Reading a nanobody interface on a DUF4783 protein

The surface this nanobody covers is a set of strands, with a few adjoining loops, on a DUF4783 domain-containing protein from Bacteroidota. It mixes tyrosines and an isoleucine with polar and charged side chains.

Target sequence: MKNLIFLMFLVPAIAFANNQQNNPALEAISTALGAGDVNALSKYLADNVEISIQDKEQTYAKAKAMEVLKGFFDSNKPKAFAQVHKGQSRENSDQYCIGNLSATAGSYRVYLYLKVNGSNISIQEMRFDKE

Starting nanobody: QWQLVESGGGLVQAGGSLRLSCTASGFISSYYYVGWYRQTAGNEREWVALIIRHGIEDYADSVKGRFTISRDNAKNTVYLQMNSLKPEDTAVYYCTAESSTSGGSGELAYWGQGTPVTVSS

The two are predicted to dock like this:
């Protein structure tokens, strides 16, 4: 018997530290995820990107990553993407976002890991895990 | 089921330090993140800090600069070093970890039992 202390209503109200509204790349990525827009996402994909769907993870060259993402979105048409938590390293050399993707086949928890090199921001890892 | 066990809480004077530990029954490096929340009586749990699998640390504004989260994957343990403690840091501190799909019964996160911290003025 598993005791839940209570339902965990902890979508943290903490995602708005001092950098919450000044991340245009992450906002563009979020918009593209919610639309299933692989072409828009491709602007931000690294040359090699790790994609994990339901813990089945592999590193893909950008062109193949686009094909994988298109296949995923074709089977799971997105309705919305909501950021739950986001942040950056002290030097702002990398960033992350945790979010919820609502899609036709159900909801997915999404993890994004980004590298920042000057003005260049690229997705290094994407995880999609069905809730 | 995964288990998380917190330790290191206690009574400390304002301005003092404590180090909390959270030890997991599974591989901590496989979690999406590990973090700390705290709760005072009659209130909802408040986020304190987290460390994600790639090592980014993030902190609530109320503790930034005073608390440091770190992990030791070999010991399967996450630490919260709490310095310059204030009476308002008094709470039960909970370790939490989120695995994206392994909650089983629809659980989003795993929680420990809590470790009480009291900061006297």
């Amino acid at each position: 018997m598993k005791n839940l202390i209570f339902l965990m209503f902890l979508v943290p109200a903490i995602a708005f530290a001092n950098n919450q509204q000044n991340n245009p790349a992450l906002e563009a990525i979020s918009t593209a995820l919610g639309a299933g827009d692989v072409n828009a996402l491709s602007k931000y994909l690294a040359d090699n990107v790790e994609i994990s769907i339901q813990d089945k993870e592999q590193t893909y060259a950008k062109a193949k990553a686009m094909e994988v993402l298109k296949g995923f979105f074709d089977s799971n048409k997105p309705k919305a993407f909501a950021q739950v938590h986001k942040g950056q390293s002290r030097e702002n050399s990398d960033q992350y976002c945790i979010g919820n993707l609502s899609a036709t086949a159900g909801s997915y928890r999404v993890y994004l890991y980004l590298k920042v090199n000057g003005s260049n921001i690229s997705i290094q890892e994407m995880r999609f895990d069905k809730e | 089921q995964w288990q998380l066990v917190e330790s290191g809480g206690g009574l400390v004077q304002a301005g003092g330090s404590l180090r909390l530990s959270c030890t997991a029954s599974g591989f901590i490096s496989s979690y999406y993140y590990v973090g700390w929340y705290r709760q005072t009586a009659g209130n909802e749990r408040e986020w304190v800090a987290l460390i994600i699998r790639h090592g980014i640390e993030d902190y609530a504004d109320s503790v930034k600069g005073r608390f440091t989260i770190s992990r030791d994957n070999a010991k399967n343990t996450v630490y919260l070093q709490m310095n310059s403690l204030k009476p308002e840091d008094t709470a039960v501190y909970y370790c939490t970890a989120e695995s994206s799909t392994s909650g089983g019964s629809g659980e989003l996160a795993y929680w420990g039992q809590g470790t009480p911290v009291t900061v006297s003025s």

All structures and outcomes here are computed, and none has been confirmed by experiment. Residues are numbered sequentially along each chain, without an antibody scheme. Each design is compared with the parent sequence, the best one so far, and CDR1 to CDR3 are the nanobody's binding loops.

Could serine in place of Tyr32, tyrosine in place of Ile52, isoleucine in place of Asp58 and aspartate in place of Glu107 cost the binder some grip?

Prediction: Yes, the modelled grip loosens greatly. In the parent, Tyr32 and Ile52 both touch target Tyr111, Asp58 hydrogen-bonds to target Tyr96, and Glu107 has no steady partner. The design cannot be placed reliably, and no single substitution can be blamed.

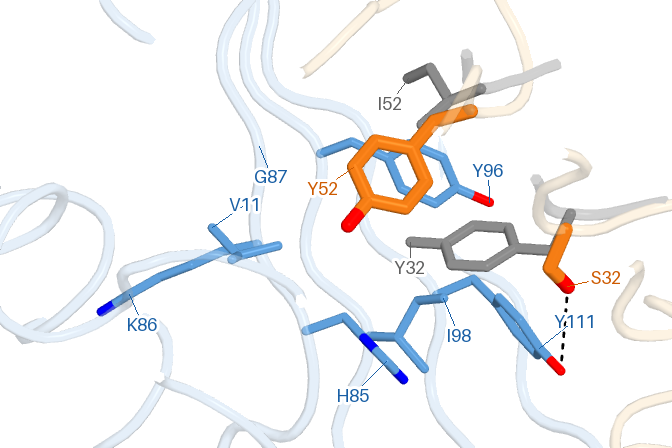
Serine in place of Tyr32 and tyrosine in place of Ile52, with old side chains gray, new ones orange, and target residues, including Tyr96, Ile98 and Tyr111, blue. The close-ups each come from a single predicted structure, whose polar contacts are dashed; the description keeps to bonds found in a majority of the models.

Should we expect isoleucine in place of His54 and tyrosine in place of Glu107 to boost binding?

Prediction: No, expect a decline. His54 in CDR2 hydrogen-bonds to target Tyr111 and Glu125, which an isoleucine side chain cannot do. That may explain the loss, though the new pose is uncertain and position 107 changes too.

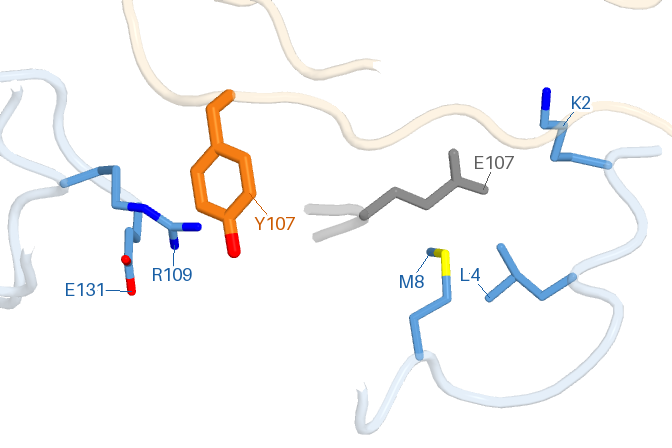
Tyrosine in place of Glu107, laid onto the parent's pose, with target Arg109 and Glu131.

Do aspartate in place of Tyr33, serine in place of Asp58, histidine in place of Ser100 and methionine in place of Leu108 improve or worsen binding?

Prediction: They worsen predicted binding sharply, leaving no dependable pose. Tyr33 rests on target Ile98, a nonpolar neighbour unlikely to welcome aspartate, and Asp58 bonds to target Tyr96. Ser100 and Leu108 only graze the target, but the four effects cannot be separated.

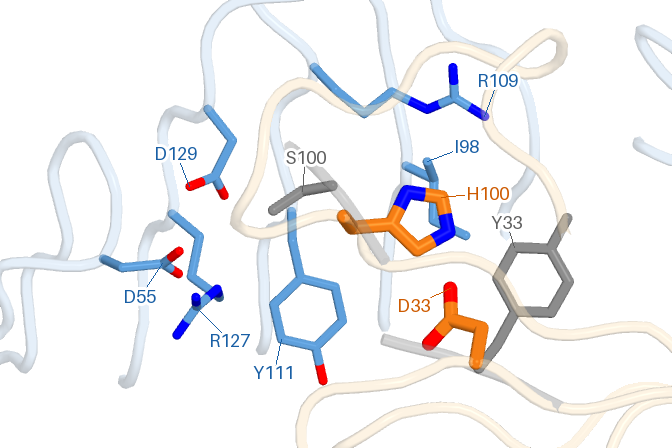
Histidine in place of Ser100 and aspartate in place of Tyr33, laid onto the parent's pose, with target Ile98, Arg127 and Asp129.

Glutamate in place of Arg53, with valine in place of Leu108: good or bad for binding?

Prediction: Bad; computed binding drops steeply. Arg53 in CDR2 forms a salt bridge with target Glu125, while Leu108 merely brushes target Arg109. Glutamate could turn attraction into repulsion, although no trustworthy structure shows this.

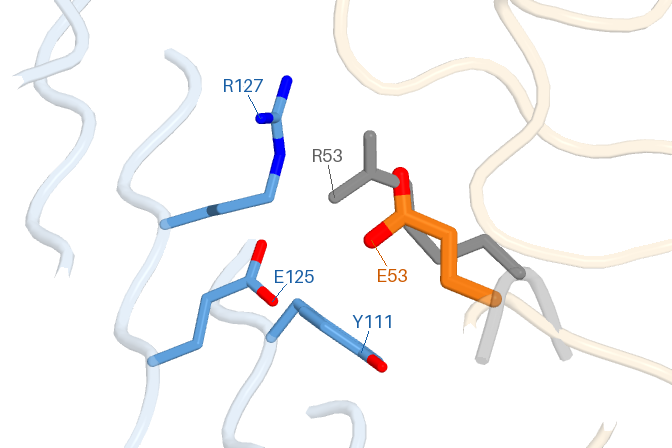
Glutamate in place of Arg53, with target Tyr111, Glu125 and Arg127.

Is the design with tryptophan in place of Tyr33 a poorer binder than its parent?

Prediction: No, it is predicted to be about equivalent. The larger CDR1 ring only skims target Val11 and Ile98, whereas tyrosine packs against Ile98. The pose shifts and binder Leu50 leaves target His85, at little apparent cost. The starting sequence remains the parent.

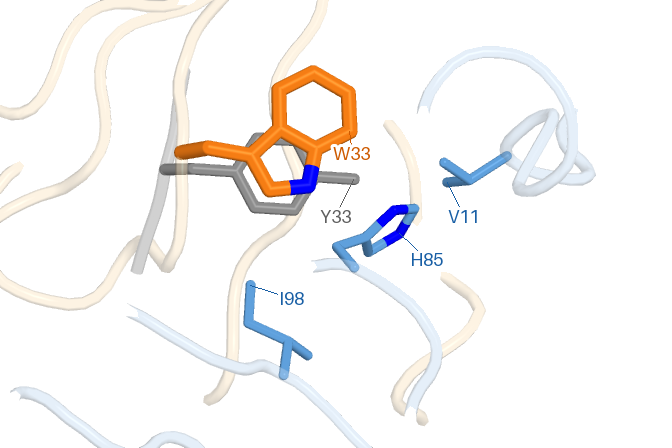
Tryptophan in place of Tyr33, with target Val11, His85 and Ile98.

Could tryptophan in place of Tyr32 and asparagine in place of Ser100 loosen the binder's grip?

Prediction: No, the modelled grip tightens, and this becomes the parent sequence. Trp32 in CDR1 keeps target Ile98 and Tyr111, adds Tyr96 and Leu112, and hydrogen-bonds to Glu125. A broad ring with an NH donor plausibly suits this mixed patch. Asn100 also settles against target Arg127, so neither substitution earns sole credit. As the pose shifts, target Tyr111 loses contacts with CDR2 and gains a hydrogen bond to binder Glu98.

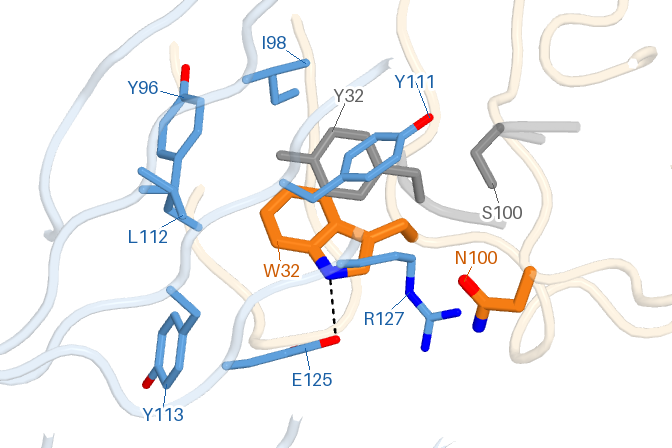
Tryptophan in place of Tyr32 and asparagine in place of Ser100, with target Tyr96, Tyr111, Glu125 and Arg127.

Should we expect a boost from leucine in place of Trp32, tyrosine in place of Leu50, histidine in place of Ile56 and lysine in place of Leu108?

Prediction: No, expect a large decline, with no clear placement. Trp32, Leu50 and Ile56 all lie against target Tyr96, so much of its packing changes at once. Leu108 contacts target Arg109 and Asp129, where lysine would meet both kinds of charge.

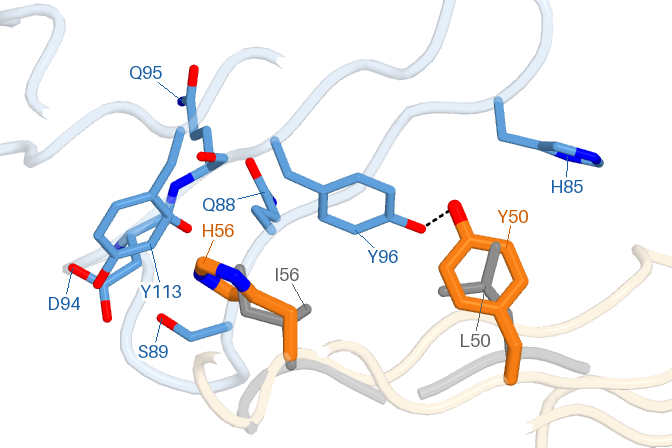
Histidine in place of Ile56 and tyrosine in place of Leu50, with target His85, Gln88 and Tyr96.

Does tyrosine in place of Ile52, alone, improve or worsen binding?

Prediction: It worsens predicted binding greatly. Ile52 in CDR2 sits against target Tyr96. The new pose is unresolved, but a reasonable inference is that the bulkier ring does not fit there.

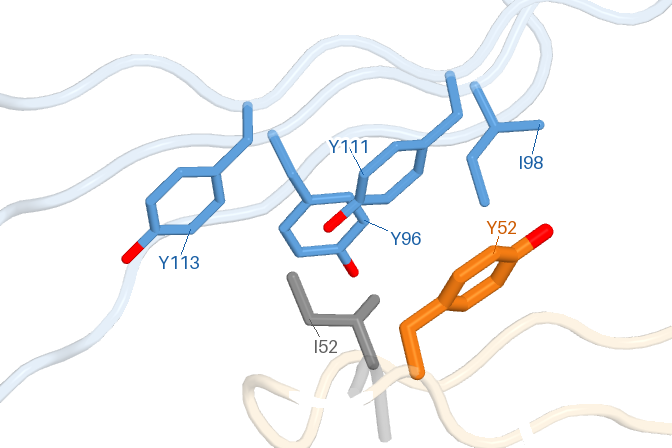
Tyrosine in place of Ile52, with target Tyr96, Tyr111 and Tyr113.

Phenylalanine in place of His54: good or bad for binding?

Prediction: Bad; computed binding falls far, and no convincing pose emerges. His54 leans on target Tyr113 and hydrogen-bonds to Glu125. Phenylalanine keeps a ring but cannot make that bond, suggesting that packing alone is insufficient.

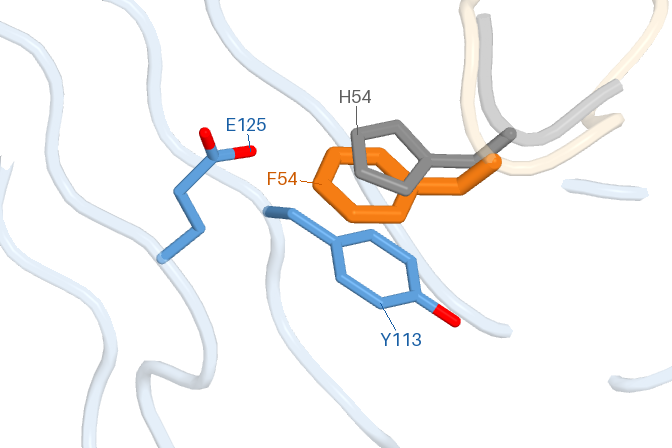
Phenylalanine in place of His54, with target Tyr113 and Glu125.

Is the design with lysine in place of His54 a poorer binder than its parent?

Prediction: Yes, it is predicted to be much poorer, with an uncertain pose. Lysine could in principle pair with target Glu125, but offers Tyr113 no ring. The position seems to favor histidine's combination of compact shape and hydrogen bonding.

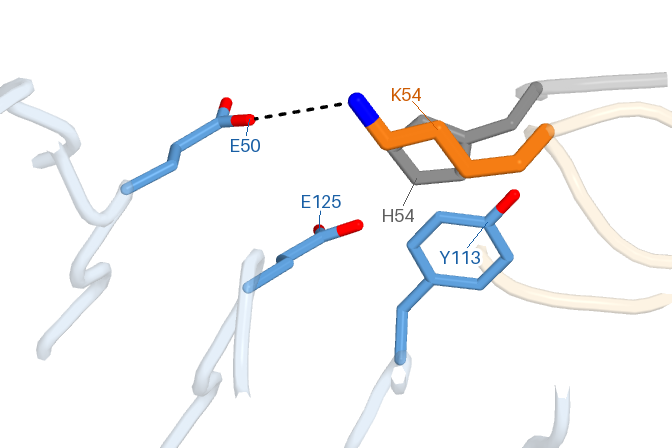
Lysine in place of His54, with target Glu50, Tyr113 and Glu125.

Could tyrosine in place of Trp32 and aspartate in place of Ile52 cost some grip?

Prediction: Yes, the modelled grip loosens. Tyr32 keeps target Tyr111 but trades tryptophan's other partners for Arg127 and Asp129. Asp52 still touches target Tyr96 and hydrogen-bonds to Tyr111, which loses its bond to binder Glu98. The new polar contacts, including a salt bridge from binder Glu57 to target Arg90, apparently do not repay the losses.

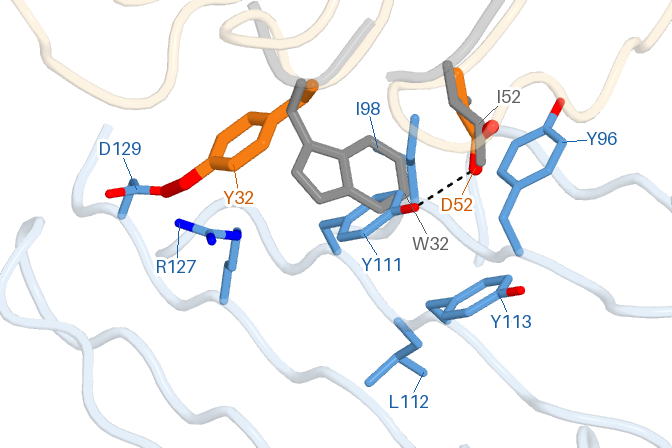
Tyrosine in place of Trp32 and aspartate in place of Ile52, with target Tyr96, Tyr111 and Asp129.

Should we expect glycine in place of Ile52 and tyrosine in place of Ser102 to boost binding?

Prediction: No, expect a steep decline. Glycine removes the side chain that meets target Tyr96, while tyrosine adds bulk where the CDR3 backbone hydrogen-bonds to target Asp55. Either could hurt, and the pose is too doubtful to tell.

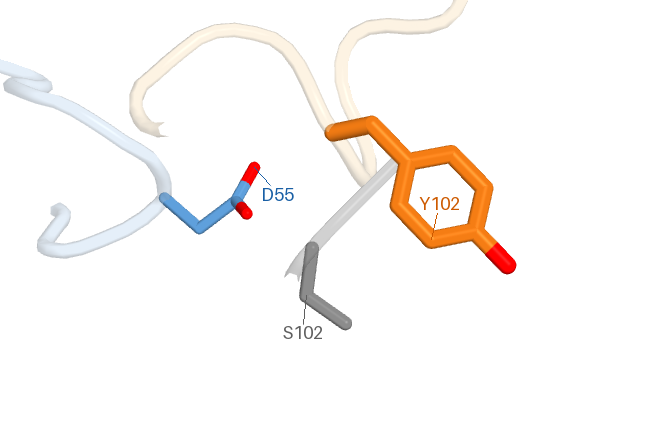
Tyrosine in place of Ser102, laid onto the parent's pose, with target Asp55.

Do tyrosine in place of Trp32 and phenylalanine in place of Tyr33 improve or worsen binding?

Prediction: They worsen predicted binding. In a shifted pose, Phe33 preserves the contact with target Ile98, but Tyr32 reaches only target Tyr111 and Arg127 and lacks the Glu125 bond. This points toward the loss of tryptophan without isolating it.

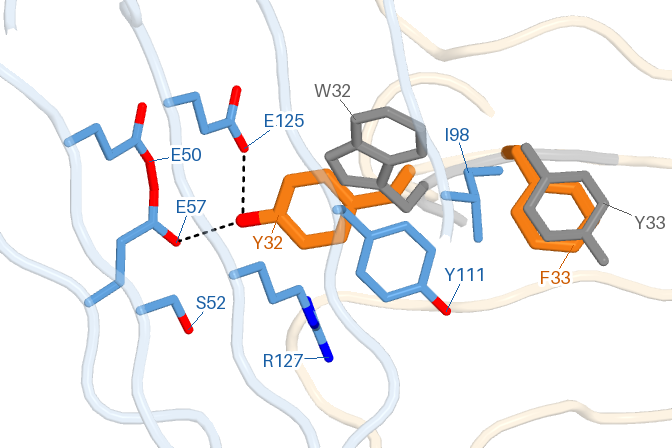
Tyrosine in place of Trp32 and phenylalanine in place of Tyr33, with target Ile98, Tyr111 and Arg127.

Phenylalanine in place of Gly103: good or bad for binding?

Prediction: Good; computed affinity rises, and this design becomes the parent sequence. The CDR3 position exchanges a backbone hydrogen bond to target Asp55 for packing against Val84, His85 and Ile98, and covering that partly nonpolar patch probably helps. The pose moves, binder Leu50 leaves target His85, and binder Glu98 switches its salt bridge from target Arg109 to Arg127, near the like-charged Asp129.

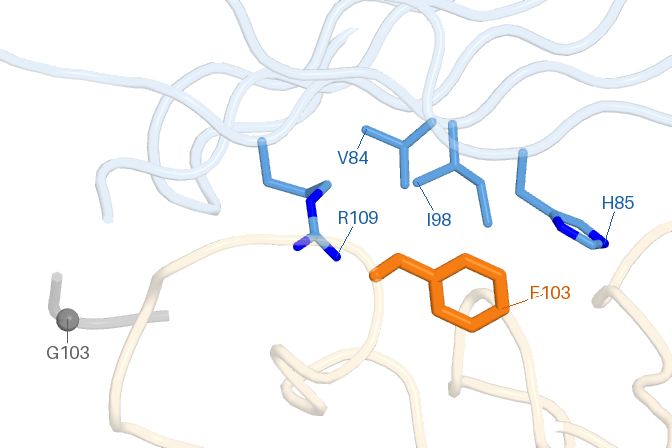
Phenylalanine in place of Gly103, with the old binder laid onto the new pose beside target Val84, His85 and Ile98.

Is the design with serine in place of Asn100, glycine in place of Phe103, arginine in place of Glu107 and arginine in place of Ala109 a poorer binder than its parent?

Prediction: No, it is predicted to be far better, and all four substitutions carry forward. The pose shifts again: binder Leu50 regains target His85, binder Glu98 returns to target Arg109 and away from Asp129, and binder Ser99 meets target Tyr111. The backbone bond at position 100 moves from target Arg109 to Arg127. Yet Phe103's packing is gone, position 107 still lacks a steady partner, and binder Arg109 lies near the target's own Arg109, a like charge. The substituted residues' contacts do not explain the gain, which may come from a resettled CDR3.

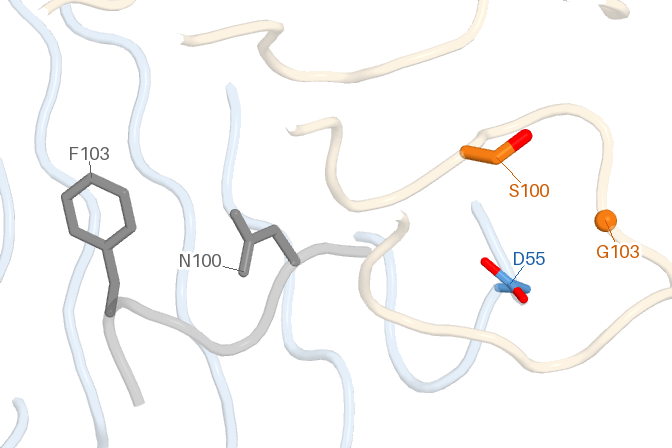
Glycine in place of Phe103 and serine in place of Asn100, with the old binder laid onto the new pose and target Asp55 shown.

Could tyrosine in place of Ile56 cost the binder some grip?

Prediction: Yes, the modelled grip loosens greatly. Ile56 in CDR2 nestles among target Gln88, Ser89, Asp94, Gln95 and Tyr96. Tyrosine adds target Gly87 and a hydrogen bond to the Gln88 backbone but loses Asp94 and Gln95, suggesting that the compact, branched shape matters more.

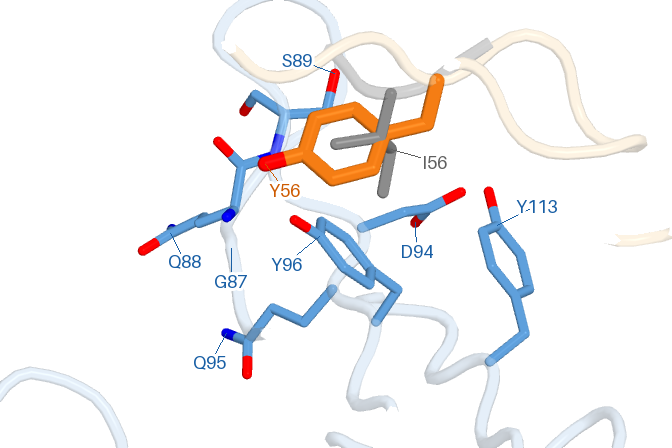
Tyrosine in place of Ile56, with target Gln88, Asp94, Gln95 and Tyr96.

The best design overall differs from the start by tryptophan in place of Tyr32 and arginines in place of Glu107 and Ala109. Its predicted binding is far better than the start's, and its interface is modelled with confidence.

Final nanobody: QWQLVESGGGLVQAGGSLRLSCTASGFISSYWYVGWYRQTAGNEREWVALIIRHGIEDYADSVKGRFTISRDNAKNTVYLQMNSLKPEDTAVYYCTAESSTSGGSGRLRYWGQGTPVTVSS

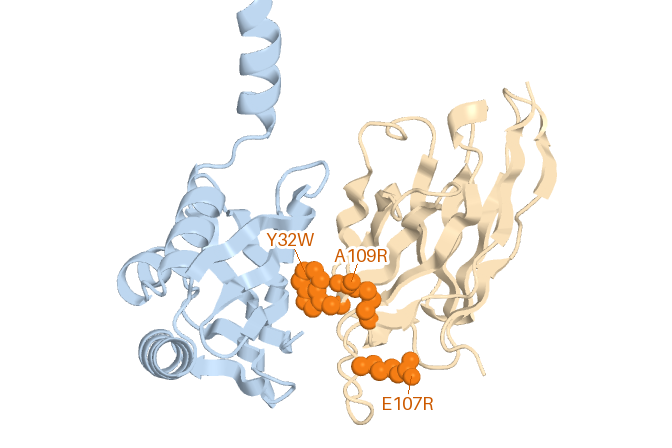
The whole final complex, with the target pale blue, the binder pale orange, and side chains that differ from the start as orange spheres.

Against this target, the predictions favor close packing on Tyr96, Ile98, Tyr111 and Tyr113, with hydrogen bonds to Glu125. On the binder, that means tryptophan at 32, histidine at 54 and compact, branched isoleucines at 52 and 56, while position 33 accepts tyrosine or tryptophan. In the final model, framework Tyr37, Trp47 and Leu50 gather at target His85, and binder Asp58 bonds to target Tyr96. CDR3 supplies acidic Glu98 for target Arg109, small, polar Ser99 for target Arg127 and Asp129, and Leu108 for further packing. The arginines at binder positions 107 and 109 are supported only as part of a combined change.

The predictions disfavor tyrosine at 52 or 56 and phenylalanine or lysine at 54. Less certainly, since other substitutions accompany them, they also disfavor smaller residues at 32, glycine at 52, and acids at 33, 52 or 53.